Interviewer: A bulky tryptophan sits on a helix at this site on the target, an N-acetyltransferase from an Actinomycetes bacterium. The binder is a nanobody, numbered sequentially along its chain.

The target sequence is: MTQAEQVQHVPERSRFELACTGGPAVLTYVRTGDRVVLDHTLVPAACEGQGLGSALARAALTWASQEGLVVVPQCWFVRGWIERHHGEIALTTA

The starting design is: QVQLVESGGGLVQAGGSLRLSCTASGYTFSIPYMAWYRQAPGKERELVAAIYIDGYPNYADSVKGRFTISRDNTKNTVSLQMDSLKPEDTAVYYCNALVDDSGRERNYNFWGQGTQVTVSS

This is the structural model for those sequences.
Amino acid sequence: MTQAEQVQHVPERSRFELACTGGPAVLTYVRTGDRVVLDHTLVPAACEGQGLGSALARAALTWASQEGLVVVPQCWFVRGWIERHHGEIALTTA
Amino acid sequence: QVQLVESGGGLVQAGGSLRLSCTASGYTFSIPYMAWYRQAPGKERELVAAIYIDGYPNYADSVKGRFTISRDNTKNTVSLQMDSLKPEDTAVYYCNALVDDSGRERNYNFWGQGTQVTVSS
Repeated sequence: MTQAEQVQHVPERSRFELACTGGPAVLTYVRTGDRVVLDHTLVPAACEGQGLGSALARAALTWASQEGLVVVPQCWFVRGWIERHHGEIALTTA
Repeated sequence: QVQLVESGGGLVQAGGSLRLSCTASGYTFSIPYMAWYRQAPGKERELVAAIYIDGYPNYADSVKGRFTISRDNTKNTVSLQMDSLKPEDTAVYYCNALVDDSGRERNYNFWGQGTQVTVSS
């Protein structure tokens, strides 16, 4: 099972979570209708260097694509991820 | 740069309470993630509690039900109310803040100097 497959979507808290030693890493969002703002990607210090931010970004963007959402990548990490992985996920961005 | 100042540590008898506080300065926006870690002698530093900008907390299993994390977004202050303290809670407690780095694909971690909590039996 890949790290991306271990990501949990927690819609009641508007975030994606990935477990790690010392606490969860998260990607948070704000959804309004068909529009979603991806605002923070936060990886606690205990979990740095393990690719957790990339796994969170992939999961969130895959979800947004599948849901047909317009993505606002307000988080700098997510913007960089999209550029590095250009074309891997069909996205409508605003 | 973000600077974190902790307070509230000390010596307390088992079963007692302490309240830790940490205020962040040098950042004009609300900090998206603040947390408390602790480190006892001979042990690795461990997460105690974290709180995200939306106010939702997360706790280590060992402190659930005894500790309460809270934050004031306007002051960038995080607090940890520690009740029913045990000798096993003895450690240096560190305030931690994560801030997204503009133009980079990483978080910046900021740490306080640490405050000693000692729980006597």

How do they meet?

Designer: Every structure and outcome here comes from computation, with nothing measured. The binder's P32 in CDR1 and Y52 in CDR2 rest against target L42, on a strand. CDR3 hydrogen-bonds to target H40, E48 and the backbone of T41 and V43. The tryptophan is target W76.

Interviewer: The first step is P32E. Is it predicted to bind more tightly or more loosely?

Designer: More tightly, so it becomes the best design so far. The glutamate lies against target H40 and L42, just as the proline does. Elsewhere, binder D100 gains a hydrogen bond to target W76 and framework L47 reaches target T21, while binder E105 loses a salt bridge to target R84. The benefit may come from this resettling of the interface.

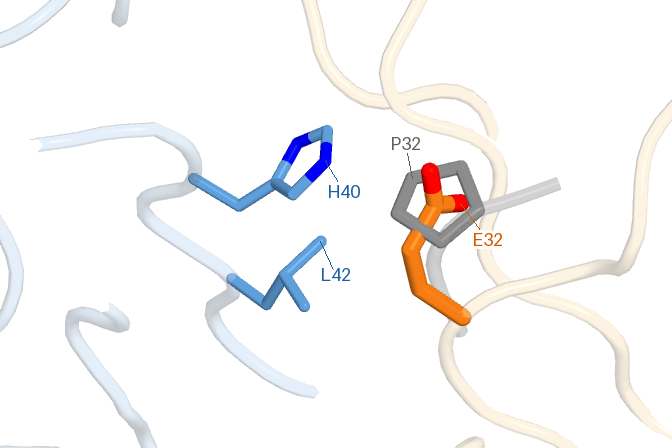
P32E beside target H40 and L42, with the old side chain gray, the new one orange and target residues blue. These views use one predicted model apiece and draw its polar contacts as dashes; the discussion ignores those that don't recur across predictions.

Interviewer: Say we add Y56N/R106K. Gain, loss or no real change?

Designer: A large predicted loss, with no reliable placement on the target, so we drop it. Y56 in CDR2 lies against target R13, while R106 in CDR3 only grazes target W76. Asparagine lacks the broad ring that suits an arginine neighbor, but either change could be responsible.

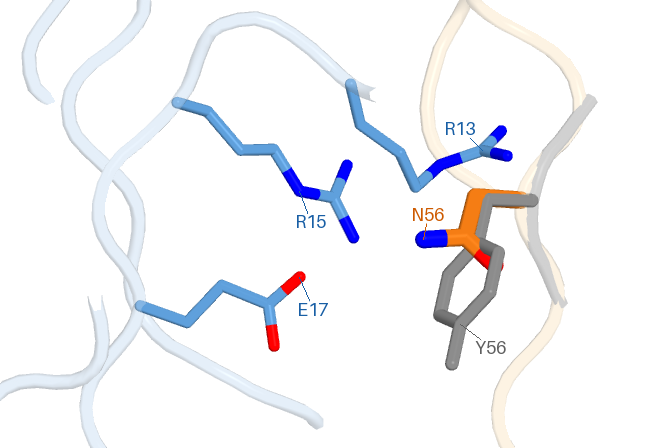
Y56N laid onto the earlier design's pose, near target R13, R15 and E17.

Interviewer: Should I expect R106Y to leave binding intact?

Designer: No, the prediction is far worse, and we keep arginine. The variant finds no dependable binding position. The arginine's faint contact with target W76 doesn't explain that, though its charge or its effect on CDR3's shape might matter.

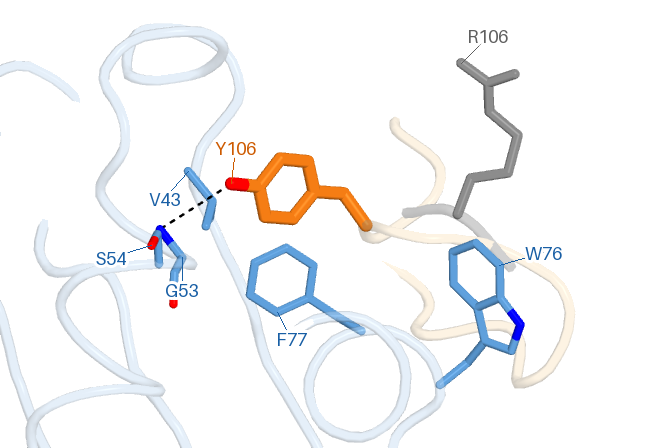
R106Y with target V43, W76 and F77.

Interviewer: Does Y52R/E105I leave binding unchanged?

Designer: No, predicted binding falls sharply, with no clear docking position, and the pair is discarded. Y52 hydrogen-bonds to the backbone of target P24 and covers target V26 and L42, a greasy patch that seems ill suited to arginine. E105 in CDR3 leans on target W76. This step can't separate the changes.

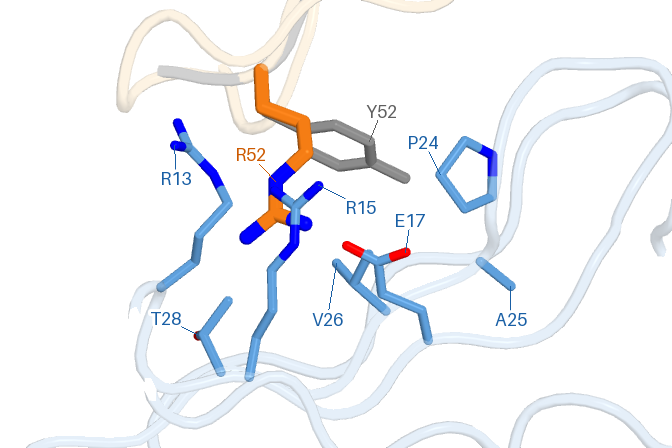
Y52R laid onto the earlier design's pose, near target R15, P24 and V26.

Interviewer: Does binding stay intact with D54G?

Designer: No, it is predicted to be severely impaired, and the complex becomes uncertain. D54 in CDR2 forms salt bridges with target R13 and R15. Glycine removes the negative charge and makes the loop more flexible, either of which could weaken that anchor. The aspartate stays.

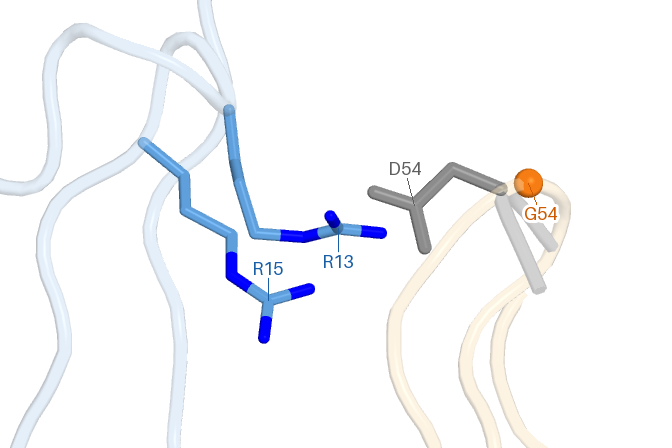
D54G laid onto the earlier design's pose, beside target R13 and R15.

Interviewer: Is Y33F/Y52N tighter or looser than the best design so far?

Designer: Much looser by prediction, without a trustworthy pose, so neither change is kept. Y33 in CDR1 rests on target P44 and hydrogen-bonds to the backbone of target G22. Phenylalanine keeps its ring but lacks the hydroxyl, while asparagine at 52 gives up the ring covering target V26 and L42. Either could hurt.

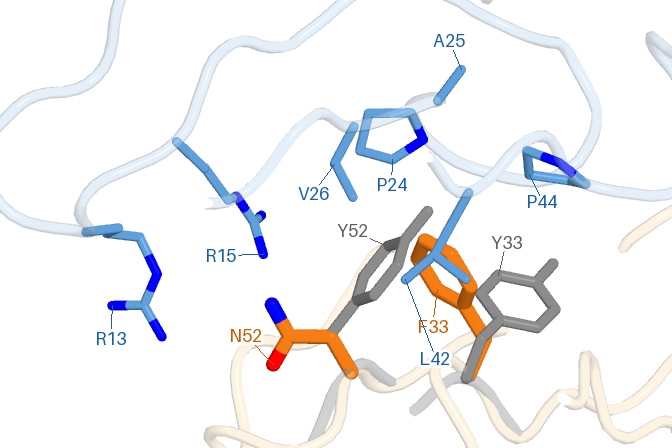
Y33F/Y52N laid onto the earlier design's pose, near target P24, V26, L42 and P44.

Interviewer: Suppose we make N107D. Gain or loss?

Designer: A heavy predicted loss, leaving no convincing complex, so asparagine remains. N107 in CDR3 hydrogen-bonds to the backbone of target T41. Aspartate is nearly the same shape, but its side chain cannot donate a hydrogen bond, and its charge may be unwelcome beside backbone carbonyls.

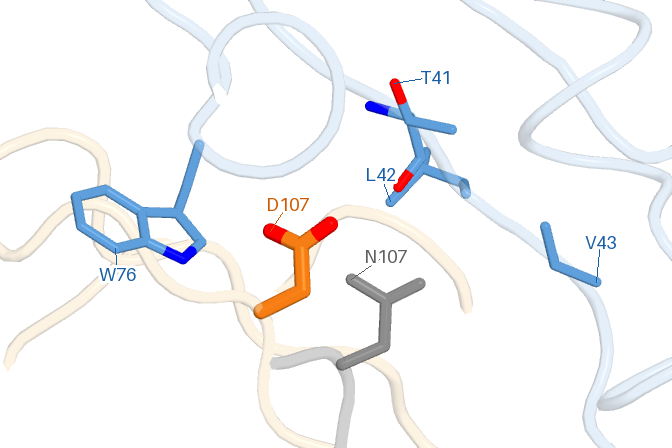
N107D with target T41, L42, V43 and W76.

Interviewer: Should I expect E32L to change binding?

Designer: Yes, for the worse in the prediction, so glutamate stays. Leucine still touches target H40 and L42. Binder N58 gains a hydrogen bond to target G22's backbone, but Y33 loses its own, L47 leaves target T21, and D54 loses its salt bridge to target R13. Glutamate beats both proline and leucine here, perhaps because a polar group suits the neighboring histidine.

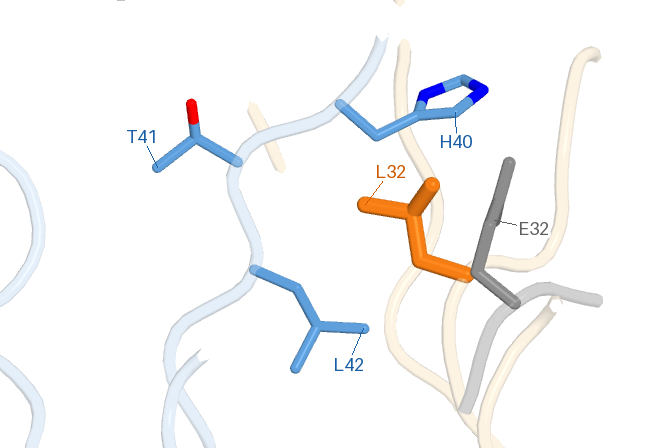
E32L beside target H40, T41 and L42.

Interviewer: Is binding unchanged by Y56I/L98H?

Designer: No, computed binding drops steeply, no pose is reliable, and we set the pair aside. Isoleucine removes the ring lying against target R13. In CDR3, histidine replaces a leucine that makes hydrophobic contact with target L42. Both are plausible costs, and neither is isolated.

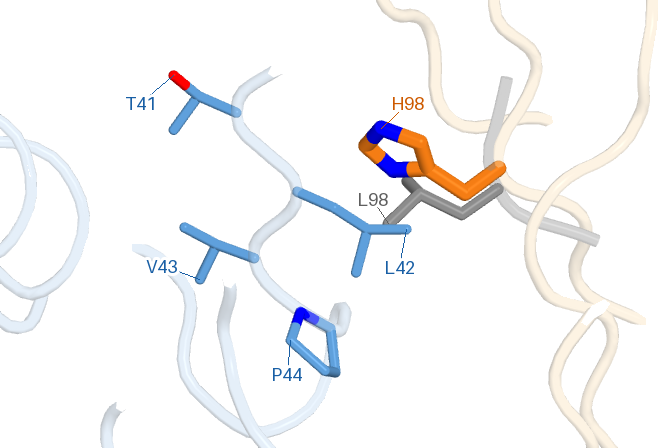
L98H near target T41, L42, V43 and P44.

Interviewer: Does S102R leave binding intact?

Designer: Yes, and it is predicted to improve it, giving a new best design so far. The serine in CDR3 merely brushes target W76. Arginine hydrogen-bonds to target H40 and the backbone of target D39, and lies along target Q74. Its length and hydrogen-bond donors probably let it use polar groups that serine cannot reach.

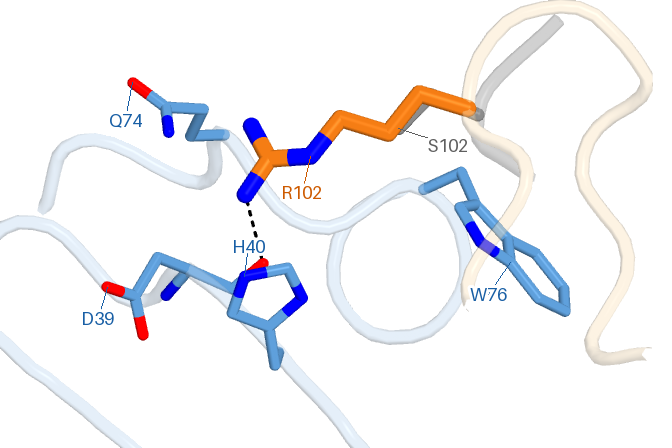
S102R with target D39, H40, Q74 and W76.

Interviewer: With that arginine in place, does N58H/N109Y bind more tightly or more loosely?

Designer: More tightly, the prediction says, and both carry forward. In CDR2, H58 keeps the asparagine's contact with target P24 and adds G23. In CDR3, Y109 trades a hydrogen bond to target E48 for one to the backbone of target V43, and spreads over P44, A45 and E48. Binder N107 also bonds to that valine's backbone, and D100 meets target L42. Rings may cover these target loops better, though the credit belongs to the pair.

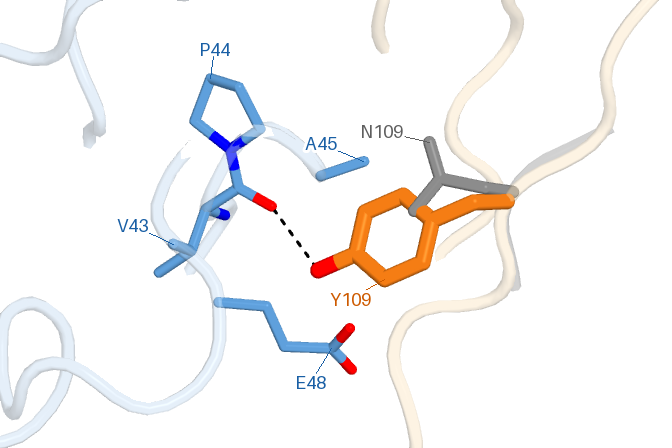
N109Y with target V43, P44, A45 and E48.

Interviewer: Say we introduce D100N/R106Y. Gain, loss or neither?

Designer: A large predicted loss, so both go. D100 in CDR3 hydrogen-bonds to target H40 and W76 and touches L42, whereas asparagine only rests against H40. Y106 makes no lasting contact. Binder R102 loses its bond to target D39 and its packing against Q74, and E105 loses a salt bridge to target R79. Since R106Y is already damaging alone, I can't pin this on D100N.

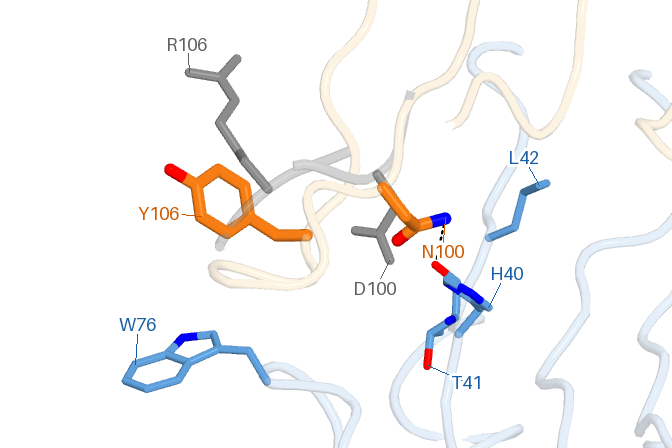
D100N/R106Y with target H40, T41, L42 and W76.

Interviewer: Should I expect E32P/R102S to preserve binding or change it?

Designer: Change it, much for the worse in the model, so we keep E32 and R102. Proline still touches target H40 and L42, but serine gives up the hydrogen bonds to H40 and the backbones of D39 and Q74. Binder Y52, D54 and D100 lose contacts with target L42, R15 and W76, respectively. E105 picks up target F77, G80 and R84, apparently without compensating. That fits the earlier gains from the changes being reversed.

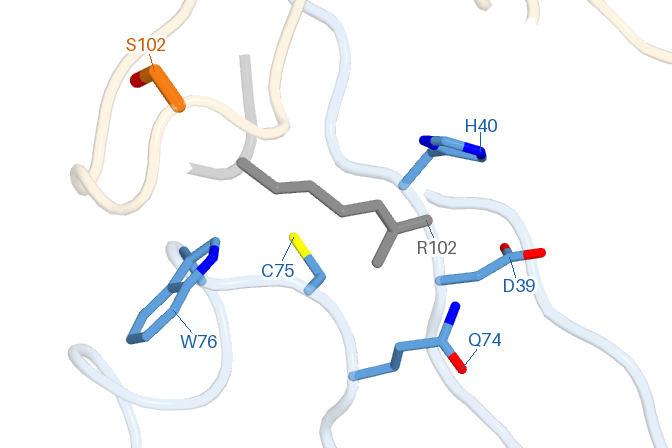
R102S with target D39, H40, Q74 and W76.

Interviewer: Does G103A/Y108R leave binding unchanged?

Designer: No, predicted binding goes up, and this becomes the best design so far. Neither CDR3 position holds a contact with the target, before or after. Binder R102 even loses its packing against target Q74, and E105 its salt bridge to target R79. The contacts don't explain the gain. Alanine might stiffen the loop, but that is a guess, and either change could contribute.

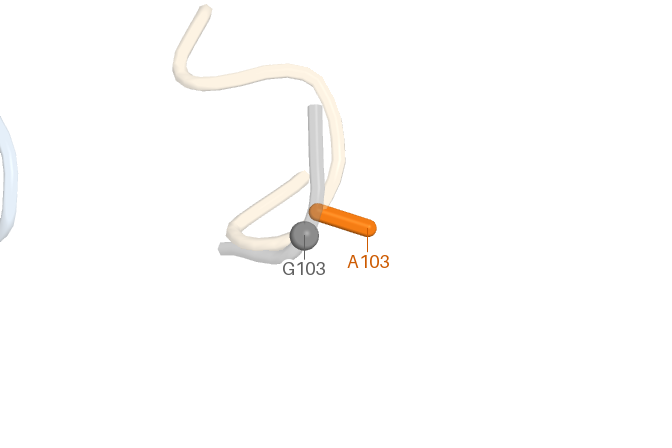
G103A, with no target residue close enough to be drawn.

Interviewer: Is binding intact with Y52F/D101L?

Designer: No, it is predicted to suffer greatly, with no settled pose, and the pair is dropped. Phenylalanine could still cover target V26 and L42, but lacks the hydroxyl for bonding to P24's backbone. D101 in CDR3 hardly meets target W76, yet replacing its charge with a greasy side chain could disturb the loop. The cause stays ambiguous.

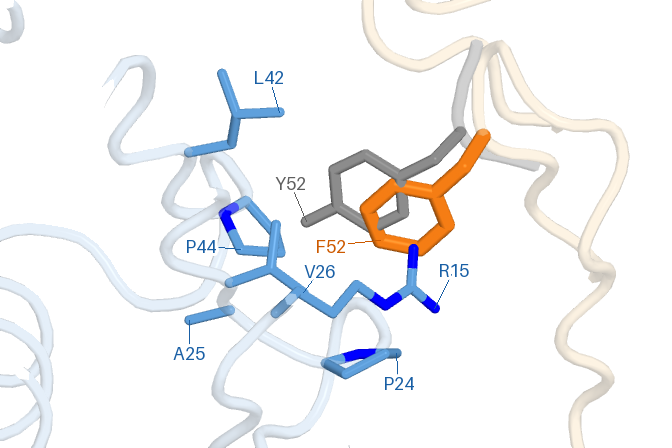
Y52F with target P24, V26 and L42.

Interviewer: And Y52R alone, tighter or looser?

Designer: Far looser in the prediction, again with no credible placement, so tyrosine stays. This time the change at 52 is isolated. Tyrosine offers a ring to target V26 and L42 and a hydroxyl to P24's backbone. Arginine probably fits that patch poorly, and brings positive charge near target R15.

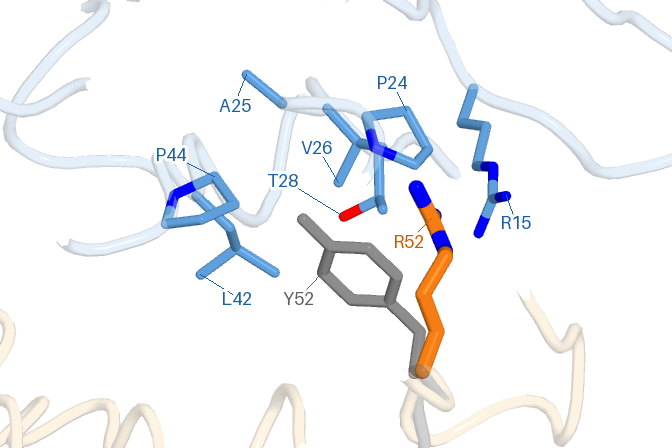
Y52R laid onto the earlier design's pose, near target R15, P24, V26 and L42.

Interviewer: Which design is best overall?

Designer: The one carrying P32E/N58H/S102R/G103A/Y108R/N109Y. It is predicted to bind far better than the start, and its modelled interface is confident.

Its sequence is: QVQLVESGGGLVQAGGSLRLSCTASGYTFSIEYMAWYRQAPGKERELVAAIYIDGYPHYADSVKGRFTISRDNTKNTVSLQMDSLKPEDTAVYYCNALVDDRARERNRYFWGQGTQVTVSS

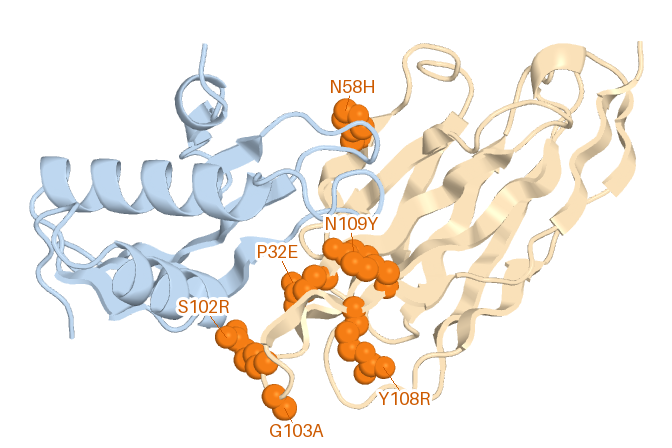
The whole final complex, with the target pale blue, the binder pale orange and side chains that differ from the start as orange spheres.

Interviewer: What does this target want from a binder?

Designer: The predictions favor hydrophobic cover for target L42 and V26, with polar bonds around it. The binder's Y52 supplies both, with L98 alongside. Around target H40, they favor glutamate at binder 32 and a long hydrogen-bond donor, arginine, at 102, while D100 links H40 to W76. Target R13 and R15 are met by an acid at 54 and a ring at 56.

The target's exposed backbone takes hydrogen bonds from binder Y33 and a neutral amide at 107. Rings at 58 and 109 are favored as a pair over the target's loops, as are A103 and R108, for unclear reasons.

The single changes to avoid, by prediction, are arginine at 52, glycine at 54, aspartate at 107, tyrosine at 106 and, less severely, leucine at 32. The preferences at 33, 56, 98 and 100 are less certain, because those positions change only in pairs.